# Designing a minibinder against a lysophospholipid acyltransferase family protein

The target is a lysophospholipid acyltransferase family protein from an Anaerolineales bacterium.

Target sequence: MLEQSNPQPPYIGRAHIPLLGDQIPQRGNWLTKTIGRLILTIFGWHFAGPLPNQAKFIAIGAPHTSNWDYPLAAIAIWALGVDVTIMAKHTMFRKPYGWLFRWLGLIPIDRTAHHGVVEQLAAEFSRRDKLLLGLAPEGTRSKVKRWKTGFYHIAVQAGVPILPVALDFGRKTIRFHELLFPTGNLEDDLQKLKEIYADATGRNPELGIVG

Starting binder sequence: MSLKELILFLIILFFALTFFIQKGEASALGDDDDEVREEAEEFGKLLAKYSGNKRAYKIYKKLFKLIFDDDDDDEQ

Folding the sequences together gives this model.
């Protein structure tokens, strides 16, 4: 065993759980991690690629081709032990359930505020020492195949990189790709992101990935 | 409560929570919640078909109404 390298395996268990660095937002305990990891193992899901050791970034999950993407993402977050933040309508934070949603890591977004959603999220990145924002570039609608640009504008305004996360239902793999640092050229950066996802397999095989 | 029934109840709570969060996220993005509601109804159908547990199904129906505000006053 090399003393100064003291290496650890890059993955834990059959689900290939990546080890986390000190900078990435972290959350959970041995129980929540064990439950998440057990579920992924039972259903044959695993991770591929390392998570970045970054305090602030946006993780985008694509393609969104399945109603099961959200439960899968929740289980994956438990298994990883990462502290992922998701936006939600501010009225969800009223009593009696506001404490629960704040505890789960959601942040309120008020679409009626004079600052837009991009500005509200960029301000949140400024305010916190650590923030991992999760969202889908396609939005929440499963039938829409066009990417929205909100995540990119948030990344540029907040000065944070983007982590592409591919959901490959054909291989049952959640794959982490290299961080993209926005150049400011929307069209070029979006094209790079779309190429990363071009060979991803969705749960619906007629949507185009041929074997 | 049996182990099987406990697991079923936890599954119901987990999915109900994910639908609640999805509805809030859709609203924050300016999207309607039609697809989330449709997913929640589909889950209810699967629950009714495969669980055989009336108590579990009744609990899910109450959670569904809570999430989508369908229980106010009359049929909604």
């Amino acid at each position: 065993m090399l003393e100064q390298s003291n290496p650890q395996p890059p993955y834990i268990g059959r689900a290939h759980i990546p080890l986390l660095g000190d900078q990435i937002p972290q959350r959970g305990n041995w129980l929540t991690k064990t439950i998440g990891r057990l579920i992924l193992t039972i259903f044959g899901w695993h991770f591929a690629g390392p998570l970045p050791n970054q305090a602030k970034f946006i993780a985008i999950g694509a393609p969104h081709t399945s109603n099961w993407d959200y439960p899968l993402a929740a289980i994956a977050i438990w298994a990883l032990g990462v502290d992922v933040t998701i936006m939600a309508k501010h009225t969800m934070f009223r009593k009696p359930y506001g404490w629960l949603f704040r505890w789960l890591g959601l942040i309120p977004i008020d679409r009626t505020a004079h600052h837009g959603v991009v500005e509200q999220l960029a301000a949140e990145f400024s305010r916190r020492d650590k923030l991992l924002l999760g969202l889908a570039p396609e939005g929440t609608r499963s039938k829409v195949k066009r990417w929205k640009t909100g995540f990119y504008h948030i990344a540029v305004q907040a000065g944070v990189p983007i982590l592409p996360v591919a959901l490959d239902f054909g291989r049952k793999t959640i794959r982490f790709h290299e961080l993209l640092f926005p150049t400011g050229n929307l069209e070029d950066d979006l094209q790079k992101l779309k190429e990363i996802y071009a060979d991803a397999t969705g749960r619906n095989p007629e949507l185009g990935i041929v074997g | 409560m049996s182990l099987k029934e406990l697991i079923l109840f936890l599954i119901i709570l987990f999915f109900a929570l994910t639908f609640f969060i999805q509805k809030g996220e859709a609203s924050a993005l300016g999207d309607d919640d039609d697809e989330v509601r449709e997913e929640a109804e589909e889950f209810g159908k699967l629950l009714a078909k495969y669980s055989g547990n009336k108590r579990a199904y009744k609990i899910y129906k109450k959670l569904f109404k809570l999430i989508f505000d369908d229980d106010d006053d009359d049929e909604q």

Every structure and every effect on binding described here is computed, not measured.

## 1. I21→A/A28→G

The first variant, I21→A/A28→G, is predicted to be very harmful. In the starting design, the binder's first helix rests I21 against target Y70 and L106, while A28 nestles among target M87, A88 and I109 and hydrogen-bonds through its backbone to R111. The variant has no reliable docked position. Both mutations remove nonpolar surface, and glycine also favors a helix less than alanine, so either could be responsible.

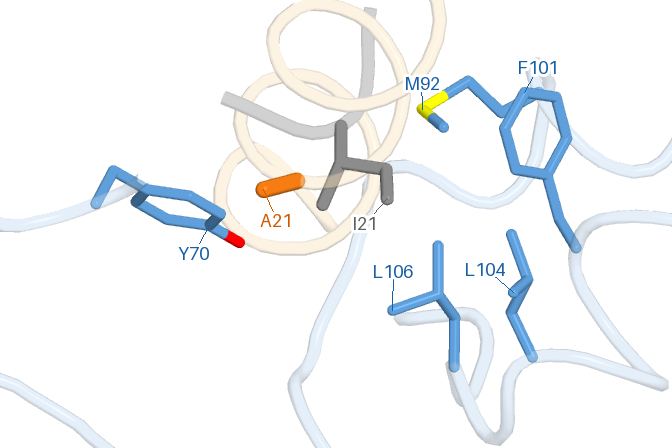
I21→A, with the variant laid onto the earlier pose, shows the old side chain in gray, the new one in orange and target Y70, M92, F101, L104 and L106 in blue. Here and below, any dashes link polar atoms that lie close in one sampled model; the text goes by what most predictions agree on, which may be fewer bonds.

## 2. F14→M/E25→N/E35→D

With F14→M/E25→N/E35→D, the modelled interaction gets weaker. Binder F14 lies across a hydrophobic patch of target P71, A74, I75 and W78, where methionine finds no lasting contact. N25 stays against target I86 and adds a hydrogen bond to the M87 backbone, and D35 trades hydrogen bonds with target S142 for a salt bridge to R141. These polar gains probably cannot repay the loss of the aromatic ring.

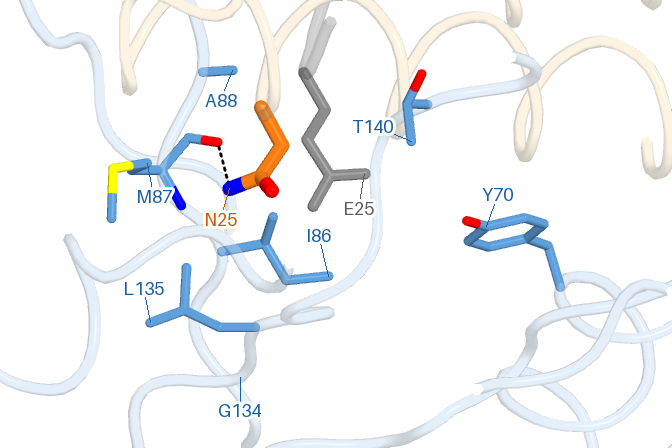
E25→N is shown among target residues including Y70, I86 and M87.

## 3. L17→Y/E35→L

L17→Y/E35→L is predicted to do a great deal of harm. Tyrosine at binder position 17 meets target L104 just as leucine did. In the second helix, E35 lay against target R141 and hydrogen-bonded to both the side chain and backbone of S142, whereas leucine merely touches S142. A hydrocarbon seems a poor match for this polar loop, though the bulkier tyrosine may share the blame.

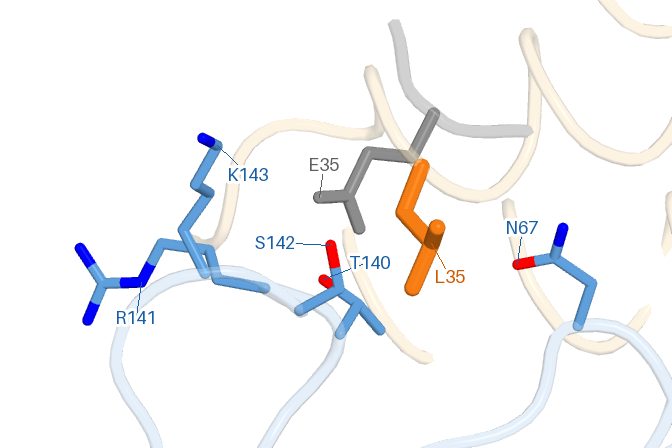
E35→L is shown beside target T140, R141 and S142.

## 4. S27→L/L66→N

The modelled interaction grows stronger with S27→L/L66→N. Binder L27 keeps serine's contact with target K89 and may cover more of the lysine's hydrocarbon stem. In the third helix, position 66 gives up touching target Y97 and makes a backbone hydrogen bond with R94.

Elsewhere, binder T18 gains target Y70 and P71 and I21 gains M92, while L17 leaves target L104 and E39 leaves N67. The benefit may come from this general resettling, and neither mutation can be credited alone. Both are carried forward in what becomes the current lead.

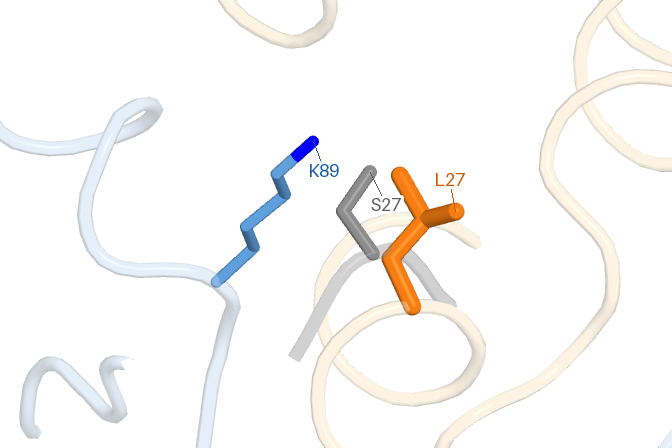
S27→L is shown next to target K89.

## 5. G24→R/E35→L/L63→M

G24→R/E35→L/L63→M makes the modelled interaction much weaker, and no dependable pose emerges. In the current lead, binder G24 forms a backbone-to-backbone hydrogen bond with target K89, E35 hydrogen-bonds to T140, and L63 leans on Y97. Such a close approach at glycine probably leaves no room for arginine, which would also bring positive charge near the lysine. Leucine at 35 again removes a hydrogen-bonding group, and the effect of M63 cannot be read here.

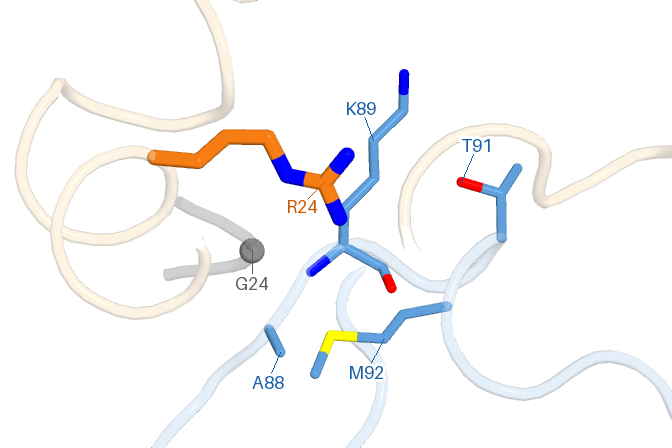
G24→R, with the variant laid onto the earlier pose, is shown near target A88, K89, T91 and M92.

## 6. E35→Y/E38→D/I59→F

The prediction for E35→Y/E38→D/I59→F is a harmful one. Binder Y35 lies against target R141 in place of the glutamate's hydrogen bond to T140. Position 38 has no persistent target contact with either acid, and F59 touches target Y97 as isoleucine did. Binder I21 also loses target M92, and N66 its bond with R94. Larger rings apparently do not make up for the lost hydrogen bonds.

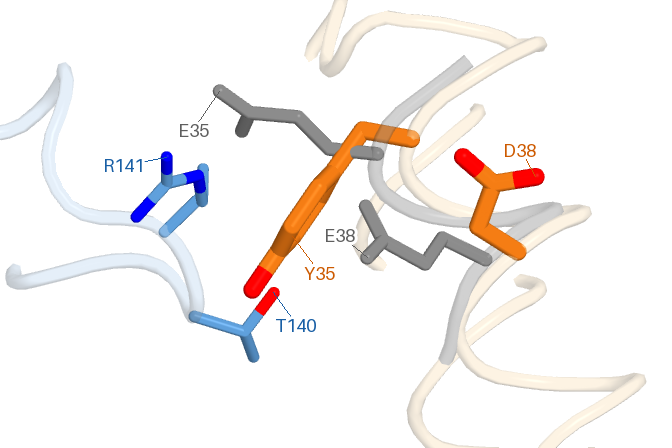
E35→Y and E38→D are shown with target T140 and R141.

## 7. E25→Q/I67→V

E25→Q/I67→V is predicted to be harmless, leaving the interaction about the same. Binder Q25 retains the glutamate's hydrogen bonds to target Y70 and the A136 backbone, adds one to the G134 backbone, and touches M87 and L135 as well as I86. Binder V67 keeps its backbone bonds with target K89 and T91, but no longer nestles against K89. Binder F20 loses target M92 and F101 as small contacts form elsewhere.

Gains and losses may cancel, and position 25 seems not to need a charge. The current lead is unchanged.

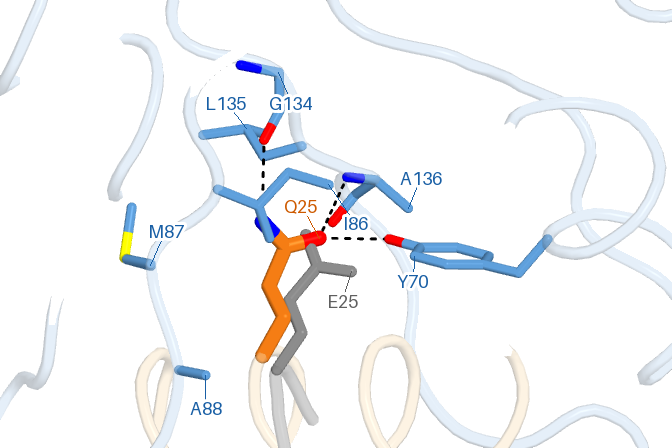
E25→Q is shown among target Y70, I86, M87, G134, L135 and A136.

## 8. Q22→N/D69→V/D70→M

Under Q22→N/D69→V/D70→M, the modelled interaction weakens. Binder N22 gains a hydrogen bond to target Y70, but E25 loses its own, so the tyrosine has simply changed partners. In the binder's acidic tail, V69 touches target R94 without the earlier backbone hydrogen bond, and M70 lacks even the aspartate's faint contact. Binder N66 also lets go of R94, and I59 of Y97. Removing negative charge beside an arginine plausibly loosens this end.

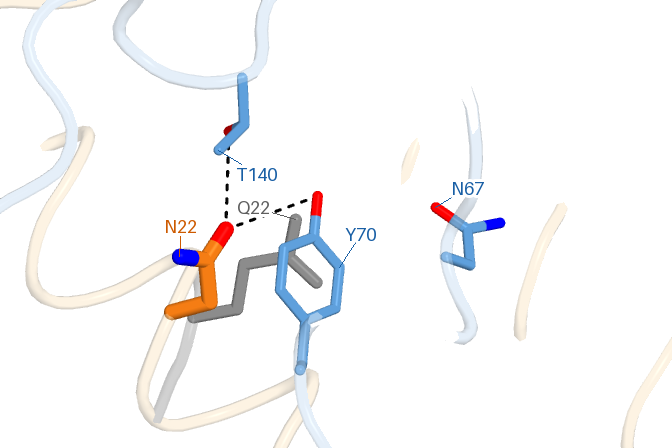
Q22→N is shown near target N67, Y70 and T140.

## 9. F14→K/Q22→I/E42→I

A large loss in modelled strength follows F14→K/Q22→I/E42→I. Binder K14 abandons the patch of target P71, A74, I75 and W78, as might be expected of a charged group facing a greasy surface. Neighboring F15 loses target P71, and F20 loses M92 and F101. Binder I22 still touches target Y70, but I42 cannot keep the glutamate's salt bridge to R141. A new salt bridge from binder D33 to target R111 does not rescue the variant.

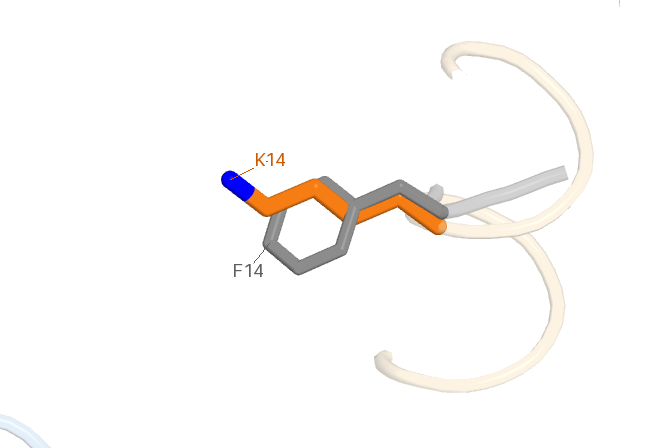
F14→K is shown with the old binder laid onto the new pose and no target residue close enough to be drawn.

## 10. F20→Y/A28→D

F20→Y/A28→D is predicted to be severely harmful, and the binder finds no trustworthy placement. Binder F20 sat against target M92 and F101, a nonpolar setting for an added hydroxyl. Aspartate at 28 would push a charge into the snug site formed by target M87, A88 and I109. Despite nearby R111, burying that charge is the likelier problem, although the mutations are not separated.

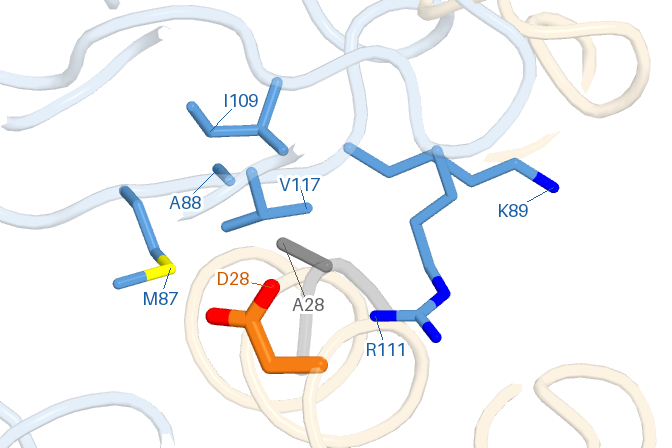
A28→D, with the variant laid onto the earlier pose, is shown among target M87, A88, K89, I109 and R111.

## 11. L63→N/D71→T

For L63→N/D71→T, the modelled interaction is weaker. Binder N63 still reaches target Y97, but I59 no longer does. Position 71, in the binder's tail, holds no regular contact before or after. A polar amide probably covers the aromatic ring less well than leucine, though the tail's lost charge could also matter.

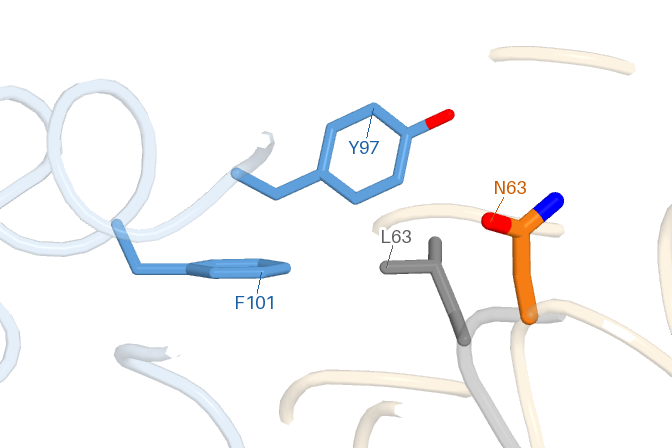
L63→N is shown with target Y97 and F101.

## 12. I21→Y/D69→Q/D73→E

I21→Y/D69→Q/D73→E weakens the modelled interaction sharply. Binder Y21 keeps target L106 and reaches F101 and L104, but gives up M92, while F20 loses both M92 and F101. The large ring may be displacing its neighbor. Binder Q69 only grazes target T91 and R94, without the former backbone hydrogen bond, and position 73 stays off the interface.

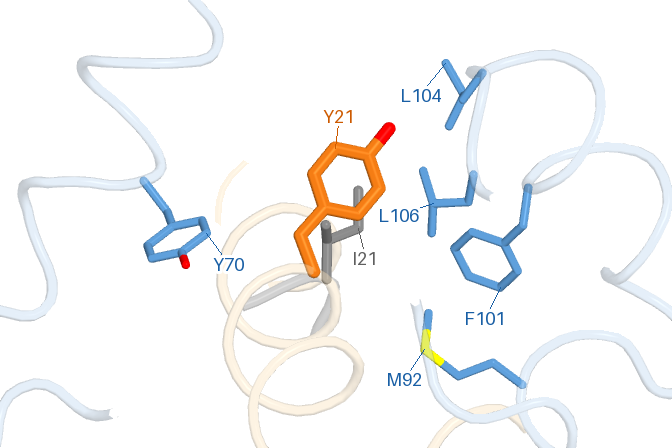
I21→Y is shown among target Y70, M92, F101, L104 and L106.

## 13. A28→Y/D74→T

The pair A28→Y/D74→T is predicted to be highly harmful. Binder Y28 retains only target M87, losing A88, I109 and the backbone bond with R111. Nearby, binder E25 leaves target I86 and L29 leaves M87. Since tail position 74 engages nothing either way, the tyrosine is the probable cause, prying the helix away. Together with the glycine and aspartate variants, this suggests a site closely fitted to alanine.

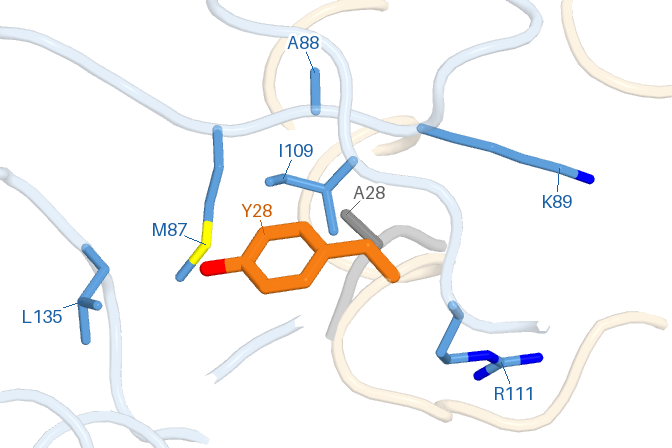
A28→Y is shown beside target M87, A88, I109 and R111.

## 14. Q22→A/I59→Y/D70→R

Q22→A/I59→Y/D70→R yields a weaker modelled interaction. Binder A22 still touches target Y70, with less side chain to offer, and A26 picks up T140. Binder Y59 loses the isoleucine's contact with target Y97. Arginine at binder position 70 brushes target R94 as the aspartate did, but now like charges meet. Any of these mutations could contribute.

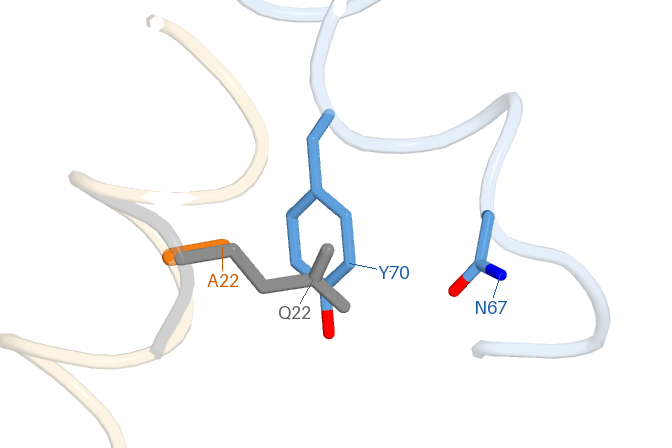
Q22→A is shown with target N67 and Y70.

## 15. E39→Q/L63→F/D74→G

Harm is the predicted result of E39→Q/L63→F/D74→G. Binder E39 forms a salt bridge with target R141 in the current lead, whereas neutral Q39 only skims T140. Binder F63 adds target F101 to its Y97 contact, but I21 loses M92, I59 loses Y97 and N66 loses its bond with R94. Position 74 remains unengaged. The missing charge, or a rigid ring unsettling the third helix, may outweigh the added contact.

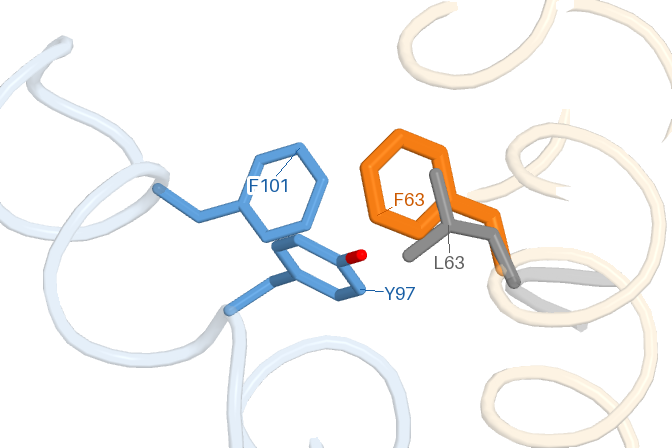
L63→F is shown against target Y97 and F101.

## 16. L29→Q/F43→Y/L63→M

L29→Q/F43→Y/L63→M is predicted to be helpful. Binder Q29 stays against target M87 and exchanges a backbone bond with K148 for a hydrogen bond to the A136 backbone. Binder M63 spans target Y97 and F101, as phenylalanine did, but its flexible chain may fit more easily. Position 43 has no sustained target contact with either ring.

Binder I21 shifts from target M92 to Y70 and I86, K62 gains P96, and F20 releases M92 and F101. No single mutation can claim the gain, and all three are carried into the current lead.

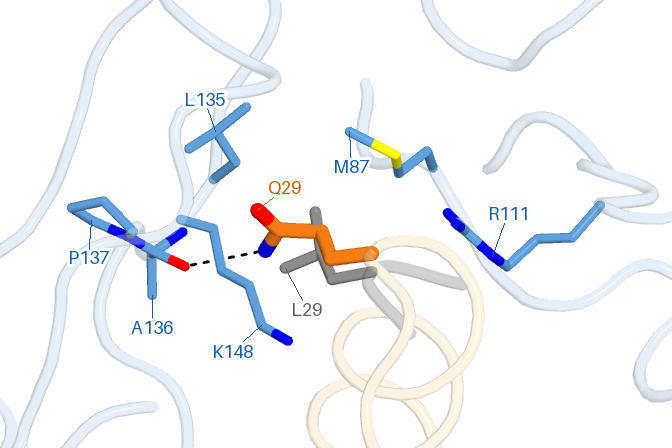
L29→Q is shown among target M87, R111, A136 and K148.

## 17. Q22→L/G30→E

With Q22→L/G30→E, the modelled interaction becomes far weaker. Binder L22 remains against target Y70, but I21 loses it. Binder G30, in the loop after the first helix, barely reached target R111 and K148. Glutamate there lies against R111, whose hydrogen bond with the binder backbone moves from A28 to L27 and D31. Replacing glycine may reshape the turn, but the contacts do not clearly explain so large a loss.

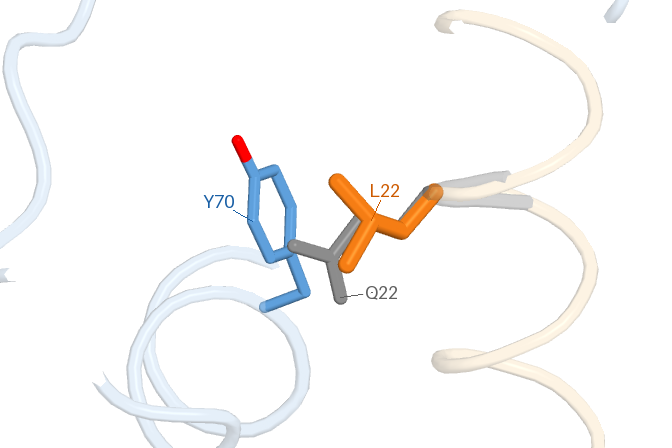
Q22→L is shown next to target Y70.

## The resulting design and what the target wants

The best design overall is variant 16, which carries S27→L/L29→Q/F43→Y/L63→M/L66→N. It is predicted to bind much more strongly than the starting design, and its interface is modelled with confidence.

Final binder sequence: MSLKELILFLIILFFALTFFIQKGEALAQGDDDDEVREEAEEYGKLLAKYSGNKRAYKIYKKMFKNIFDDDDDDEQ

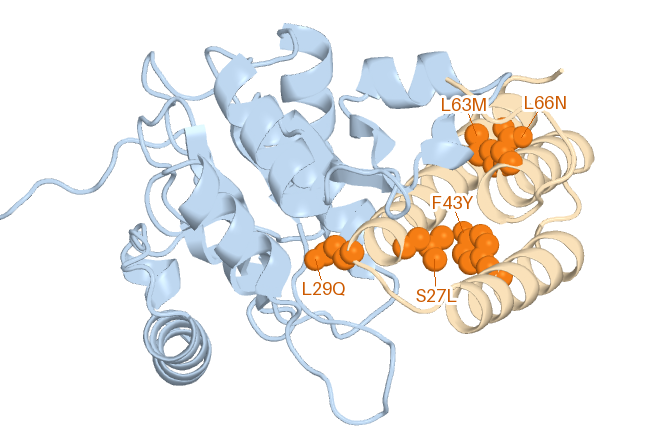
The whole final complex is shown with the target in pale blue, the binder in pale orange and the side chains that differ from the start as orange spheres.

The predictions favor a first helix with a hydrophobic face: F14 on the target patch from P71 to W78, F15 against W68 and P71, and the medium-sized I21 among Y70, I86, F101 and L106. Where this helix passes target residues M87 to K89, they favor glycine at 24 and alanine at 28. Glutamate or glutamine at binder position 25, and glutamine at 29, suit the exposed target backbone around A136. Leucine at 27 lies along target K89, and glutamine at 22 is worth keeping, since every variant replacing it fares worse.

In the third helix, the models favor nonpolar I59 and flexible M63 against target Y97, with M63 also reaching F101, followed by hydrogen bonds from N66, I67 and D69 to the target stretch from K89 to K95. Acidic binder residues suit the basic rim, with D31 near target K148, D33 near K89 and E35 near R141.

The predictions discourage losing the ring at binder position 14, shrinking or enlarging 21 and 28, adding side chains at 24 or 30, and stripping acids that face target arginines. Because the mutations always come in groups, each of these preferences is an inference from the combined outcomes.